How does a small protein hold on to a surface where positive charges sit right beside oily side chains? The charges are comfortable in water, while the oily groups prefer to be covered. A largely helical site on a DUF4406 domain-containing protein from Bacillota poses this problem for a 68-residue minibinder. All structures and binding effects described here are computed, not measured.

Target sequence: MKPYHNMLRIYISHPFSGDEKENRRRANNIAWALTMKYPDTLFINPLDAMRYAEYAALSYEQILEQCKCLLCACDAVYMAGAYQYSRGCTEERKTAITERIPVLTNGDELKHFIESHH

Starting binder: RKVYRQQDRSSPVVRALARRFAEEVGVSEEKAYEYVDMLYDMFQITESNENDIDEEVVEGFIEELKRQ

This is the structural model for those sequences.
Amino acid sequence: MKPYHNMLRIYISHPFSGDEKENRRRANNIAWALTMKYPDTLFINPLDAMRYAEYAALSYEQILEQCKCLLCACDAVYMAGAYQYSRGCTEERKTAITERIPVLTNGDELKHFIESHH
Amino acid sequence: RKVYRQQDRSSPVVRALARRFAEEVGVSEEKAYEYVDMLYDMFQITESNENDIDEEVVEGFIEELKRQ
């Protein structure tokens, strides 16, 4: 059980590689829109929240490891965008399964999870 | 009052969104088109990316409009 838990924390797993600017825009928009729909849930978009890791010149593998660490502190992971074709998203999903963190792959699963835990 | 760039109302994407907003938010067609203009501005939607609008974005926007 996570301490101080009266608000769900949901990690957003979204592709970054490829068109990085467009991927960041889409991920930020999804996080924004989900927050409007579920204002009592904390959505964590690592592409925005951990941007400083890029400025610190961390390697892709180092950033991914930190993203997995952040994901493990969340109550669930929401797979967004074209996540099925993303190595980073695939690694994050695998970590979530290994660490027994719920994986939510669509809006209906997300809604059900939030309603069941609030 | 902020004035949003008017989107091309002959665009199939714009028309489909306006129809959806009119139905789900319960507003006039004219107001629905104004909401489409707002959606495009808020989420930086352009002709180059409008065919890839994420469903979460449309749904969240509709929920926000319903609160008004």
């Amino acid at each position: 059980m996570k301490p101080y838990h009266n608000m769900l924390r949901i990690y957003i797993s979204h592709p970054f590689s490829g068109d990085e600017k467009e991927n960041r825009r889409r991920a930020n928009n999804i996080a924004w829109a989900l927050t409007m729909k579920y204002p009592d849930t904390l959505f964590i978009n690592p592409l925005d929240a951990m941007r400083y890791a890029e400025y610190a010149a961390l390697s892709y593998e180092q950033i991914l490891e930190q993203c997995k660490c952040l994901l493990c502190a969340c109550d669930a992971v929401y797979m967004a965008g074209a996540y099925q074709y993303s190595r980073g998203c695939t690694e994050e999903r695998k970590t979530a399964i290994t660490e027994r963190i719920p994986v939510l792959t669509n809006g209906d699963e997300l809604k059900h999870f939030i309603e069941s835990h609030h | 009052r902020k004035v949003y760039r008017q989107q091309d109302r002959s665009s199939p994407v714009v028309r489909a969104l306006a129809r959806r907003f009119a139905e789900e938010v319960g507003v006039s067609e004219e107001k629905a088109y104004e909401y489409v203009d707002m959606l495009y501005d808020m989420f930086q939607i352009t002709e180059s990316n409008e065919n890839d609008i994420d469903e979460e974005v449309v749904e969240g926007f509709i929920e926000e409009l319903k609160r008004q």

The binder meets the site with its second helix, its third helix and the loop between them. Each trial mutates the baseline, meaning the best design so far.

## Trial 1: Position 67

With R67→V in place, the binder is predicted to underperform the baseline by a wide margin. R67, near the end of the binder's third helix, hydrogen-bonds to the backbone of target M36. Valine's short side chain cannot make that bond, which may be why the mutant has no reliable placement on the target.

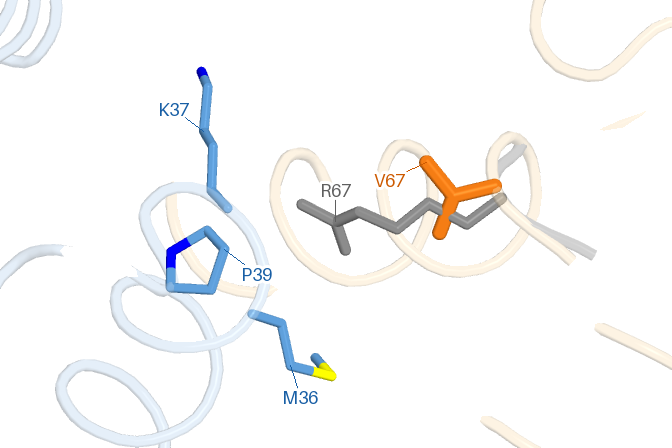
R67→V, laid onto the earlier design's pose, with the old side chain gray, the new one orange and target M36, K37 and P39 blue. Each close-up shows one of several predicted models, with close polar atoms joined by dashes; the text follows the consensus of the predictions, so the two can differ.

## Trial 2: Positions 7 and 39

Introduced into the binder, Q7→R + L39→M gives a predicted affinity that is roughly conserved. Position 7 lies in a loop and position 39 in the second helix, and neither holds a lasting contact with the target before or after. The pair is not kept.

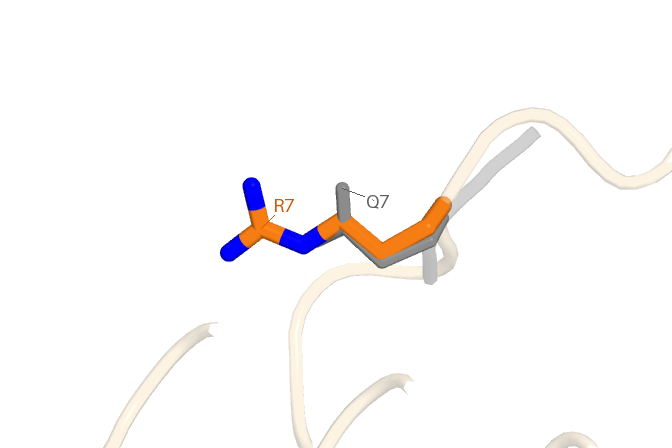
Q7→R, with no target residue near enough to draw.

## Trial 3: Positions 63 and 64

Against the baseline, E63→V + E64→S is predicted to make a better binder. Both sit in the third helix. Valine rests against target K37, as the glutamate did, while serine only grazes target M36, where its predecessor lay more closely. Valine may suit the hydrocarbon stem of the lysine, and shedding charges may make this edge easier to bury, but the trial cannot separate the mutations. Both enter the baseline.

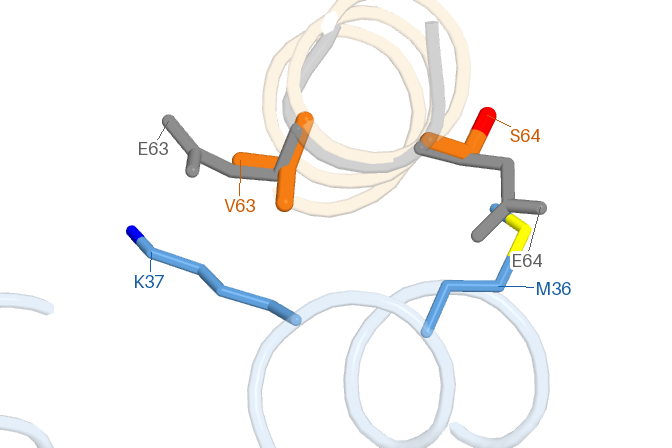
E63→V + E64→S beside target M36 and K37.

## Trial 4: Position 52

In the model, D52→P renders the binder stickier toward the target. Old and new residues alike only brush target R26, and the gains appear elsewhere. Binder N49 now hydrogen-bonds to target R25 through backbone and side chain, and binder M42 reaches target M36. Proline restricts the backbone, so it plausibly steadies the loop in a useful shape. P52 is carried forward with V63 and S64.

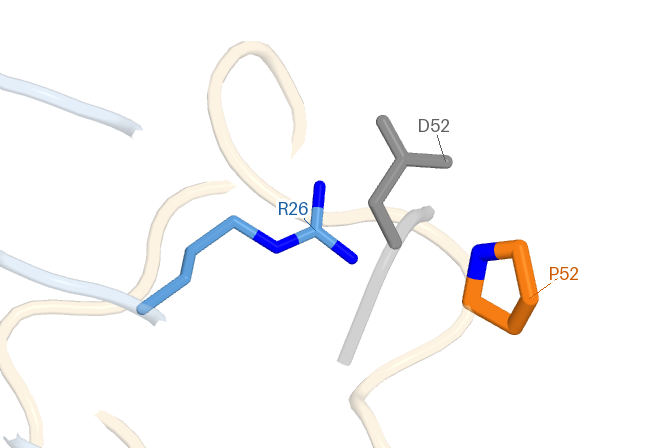
D52→P beside target R26.

## Trial 5: Position 50

Swapped into the baseline, E50→I is predicted to impair binding severely. The binder's loop residue E50 forms a salt bridge with target R25 and lies against target R26. Isoleucine keeps neither contact, and binder N49 also lets go of R25, suggesting that these loop neighbors work together. A new contact between binder F43 and target A33 does not compensate.

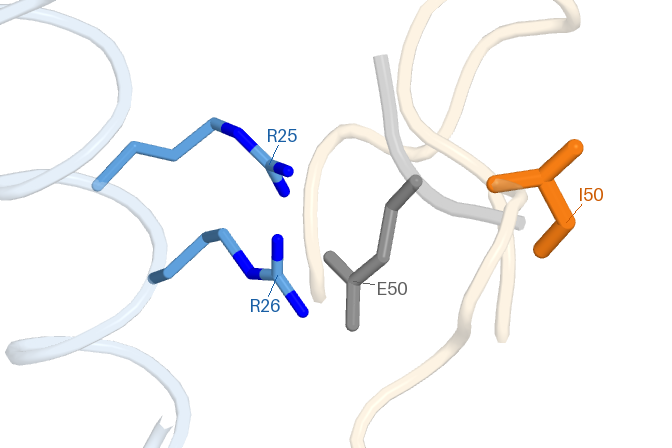
E50→I beside target R25 and R26.

## Trial 6: Position 63

With V63→Q in place, the binder falls far below the baseline in predicted binding. Glutamine still lies against target K37, so the local contacts do not explain the drop. Farther away, binder M42 leaves target M36 and binder N49 loses its bonds to target R25, although binder Q44 settles against that arginine. The binder may sit a little differently with a longer, polar residue here.

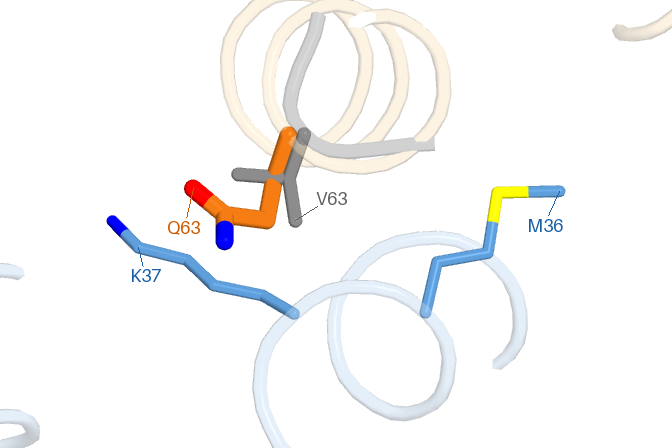
V63→Q beside target M36 and K37.

## Trial 7: Positions 38 and 63

Introduced together, M38→R + V63→E gives a computed affinity that is compromised. Position 38, in the second helix, has no persistent target contact in either form. The restored glutamate still touches target K37, but binder R67 slips off target P39. This fits a preference for valine at 63, though the new arginine may share the responsibility.

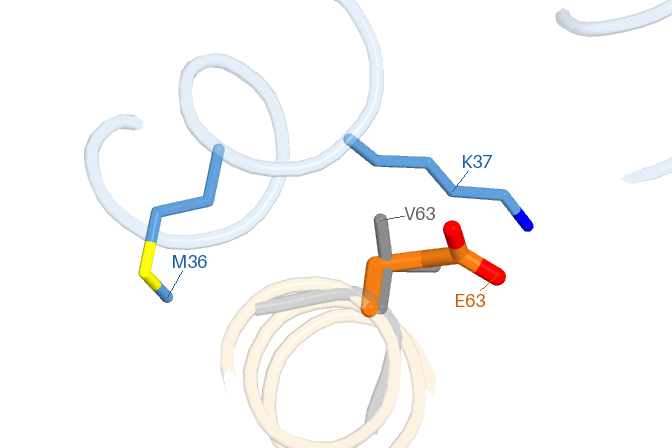
V63→E beside target M36 and K37.

## Trial 8: Position 50

Against the baseline, E50→L is predicted to leave a much poorer binder. Leucine behaves like isoleucine: the salt bridge to target R25 and the contact with target R26 vanish, binder N49 releases R25, and binder F43 picks up target A33. The shared pattern points to the loss of glutamate more than to the shape of its replacement.

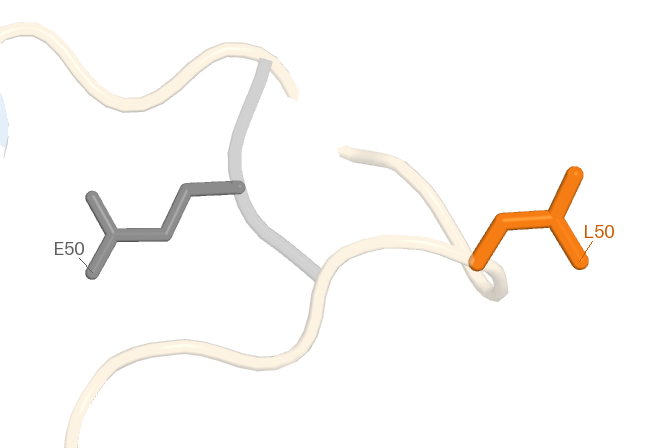
E50→L, with the old binder laid onto the new pose and no target residue near enough to draw.

## Trial 9: Positions 43 and 64

As modelled, F43→H + S64→V renders the binder far less sticky toward the target. F43, in the binder's second helix, nestles against target N29, W32 and M36, while its backbone hydrogen-bonds to target R25 and N29. Binder S64 only skims M36. The mutant has no dependable bound arrangement. A smaller, more polar ring at 43 is a likely cause, but valine at 64 cannot be ruled out.

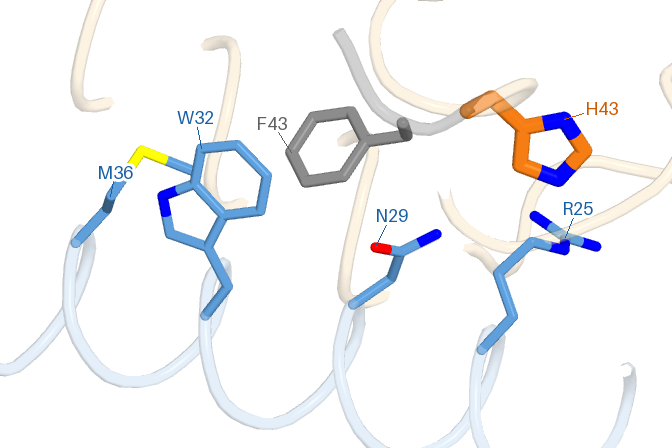
F43→H, laid onto the earlier design's pose, with target R25, N29, W32 and M36.

## Trial 10: Position 54

Swapped into the baseline, D54→I sharply weakens predicted binding. The binder's loop residue D54 pairs with the charge of target R26 and touches target I30. Isoleucine could in principle suit that oily neighbor, but it offers the arginine no charge, and no convincing complex emerges.

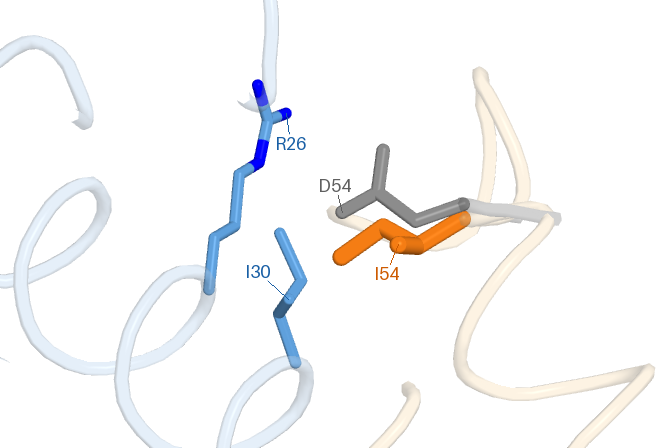
D54→I beside target R26 and I30.

## Trial 11: Position 49

With N49→W in place, the binder is expected to underperform the baseline. Asparagine hydrogen-bonds to target R25, whereas tryptophan finds no lasting partner. Binder E50 loses target R25 and R26, and binder R67 loses target P39. The loop seems to rearrange: binder T46 now bonds to target E22 and R25, but binder E47 comes near E22, where like charges would repel.

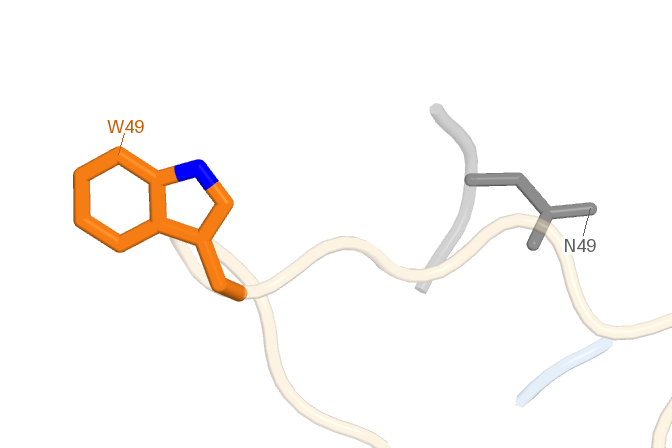
N49→W, with the old binder laid onto the new pose and no target residue near enough to draw.

## Trial 12: Position 49

Introduced into the binder, N49→K gives a predicted affinity that is badly compromised. Lysine does not replace the asparagine's bonds to target R25, and binder E50 again disengages. Binder E47 forms salt bridges with target R25 and R26 instead, without rescuing the design. Since neutral tryptophan also loses, asparagine's particular fit probably matters, with positive charge perhaps an added burden.

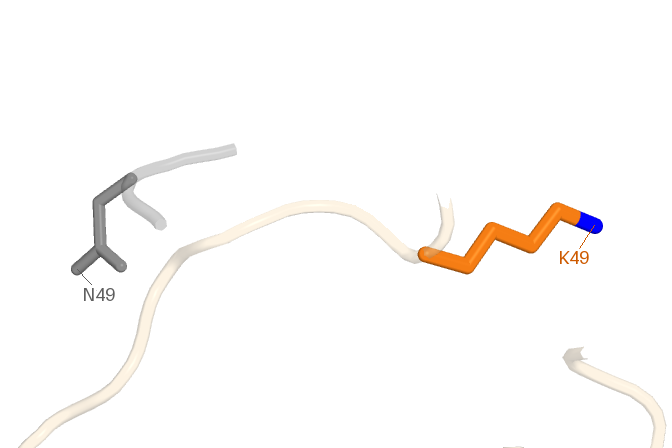
N49→K, with the old binder laid onto the new pose and no target residue in drawing range.

## Trial 13: Position 59

Against the baseline, E59→Q is predicted to leave a far poorer binder. E59, in the binder's third helix, forms a salt bridge with target K37. Glutamine has nearly the same size and shape but no charge, and the mutant cannot be placed with any certainty. So small a change suggests that the charge itself is what counts.

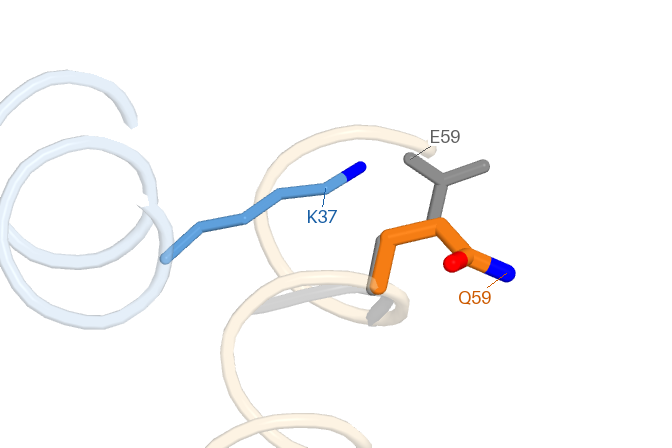
E59→Q beside target K37.

## Trial 14: Position 50

In the calculation, E50→R renders the binder less sticky toward the target. Arginine gives up the glutamate's contacts with target R25 and R26. Binder N49 now touches R25 without hydrogen-bonding to it, and binder M42 leaves target M36. The missing salt bridge is common to isoleucine, leucine and arginine, but the contacts do not clearly explain why reversing the charge costs less than removing it.

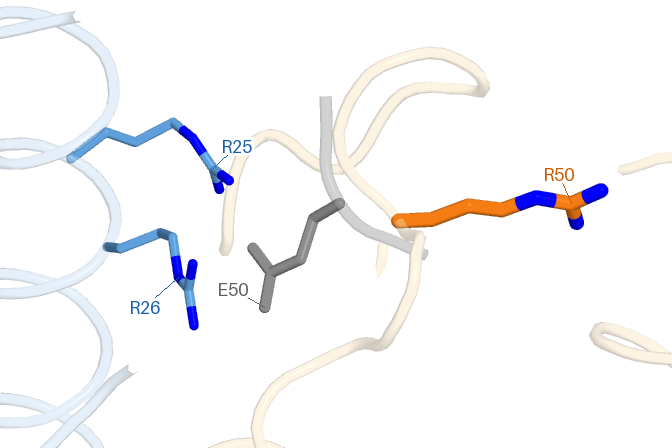
E50→R beside target R25 and R26.

## Trial 15: Position 56

Swapped into the baseline, E56→Y greatly impairs modelled binding. From the binder's third helix, E56 lies along target I30, L34 and Y78 and hydrogen-bonds to that tyrosine. With the mutation, no well-defined binding mode remains. A bulky, rigid ring probably cannot reproduce the way glutamate combines a flexible carbon stem with a polar tip.

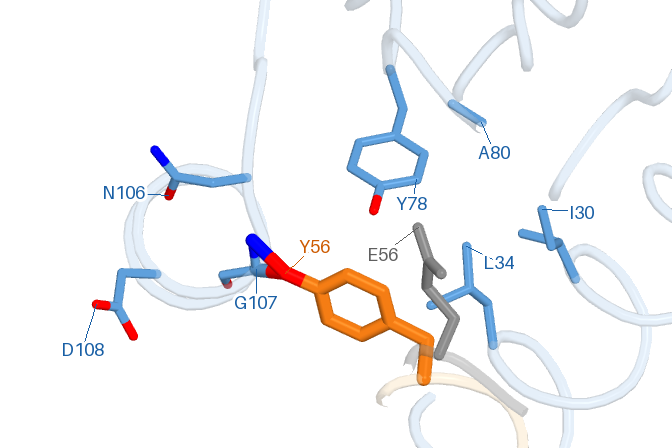
E56→Y with target residues including I30, L34, Y78 and A80.

## Trial 16: Position 43

With F43→L in place, the binder is predicted to trail the baseline by a long way. Phenylalanine covers target N29, W32 and M36, whereas the leucine mutant has no trustworthy position on the target. Here position 43 changes alone, and oiliness appears insufficient. The broad, flat ring is likely what suits this patch.

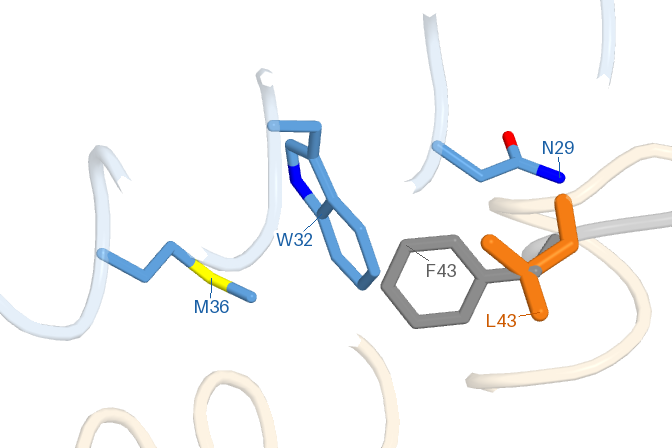
F43→L beside target N29, W32 and M36.

## Trial 17: Position 54

Introduced into the loop, D54→P gives a lower predicted affinity. Proline touches target R26 and I30 but cannot form the salt bridge. Target R25 loses its hydrogen bonds to binder F43 and N49, while binder T46 bonds to target E22 and R25, and F43 reaches target A33. Proline costs less than isoleucine, yet both results suggest that nonpolar contact is no substitute for the aspartate's charge.

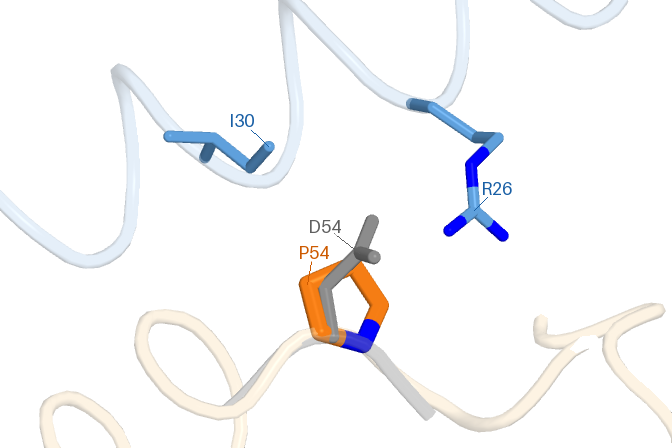
D54→P beside target R26 and I30.

## Trial 18: Position 67

Against the baseline, which now carries P52, V63 and S64, R67→V is again predicted to make a much poorer binder. Here the arginine hydrogen-bonds to the backbone of target M36 and K37 and leans on target P39. With valine the bound arrangement is once more uncertain, so the gains elsewhere do not appear to make this anchor dispensable.

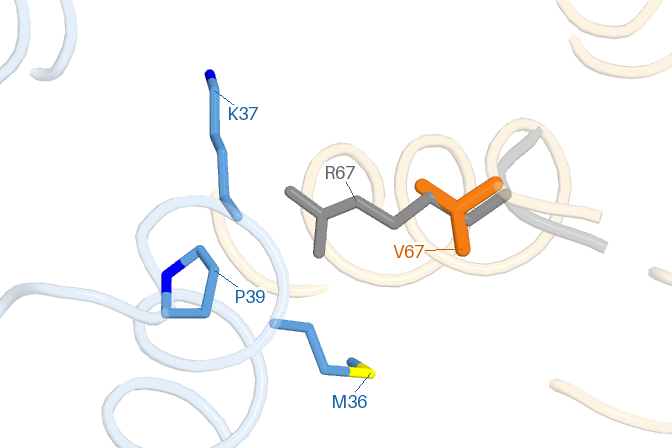
R67→V, laid onto the earlier design's pose, with target M36, K37 and P39.

## What this target wants from a binder

The best design carries D52→P + E63→V + E64→S. It is predicted to bind better than the starting design, and its interface is modelled with confidence.

Final binder: RKVYRQQDRSSPVVRALARRFAEEVGVSEEKAYEYVDMLYDMFQITESNENPIDEEVVEGFIVSLKRQ

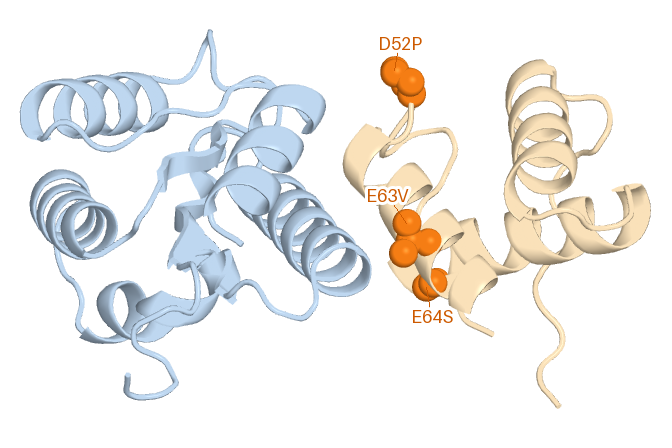
The whole final complex, with the target pale blue, the binder pale orange and the side chains that differ from the start as orange spheres.

The predictions favor a binder that answers the target's positive charges with acids: E50 for target R25, D54 for target R26 and E59 for target K37. In the binder's loop, they also favor a small hydrogen-bonding asparagine at 49 and a proline at 52, which seems to help by positioning its neighbors.

Over the oily part of the site, they favor phenylalanine at binder position 43, against target N29, W32 and M36, and a slender glutamate at 56, reaching past target I30 and L34 to Y78. Binder M42 and V57 add nonpolar contact, though neither is tested by mutation. Toward the end of the third helix, the preference is for compact valine at 63, accompanied by a serine at 64 whose own contribution is unresolved, and for arginine at 67 to reach the target's backbone.

The changes to avoid, by these predictions, are neutralizing or reversing the salt-bridging acids, putting large residues at 49 or a ring at 56, trading F43 for leucine or V63 for glutamine, and shortening R67 to valine. New contacts alone are a poor guide, since several mutants gain some while losing the loop's hydrogen bonds to target R25, and all of those are predicted to bind more weakly.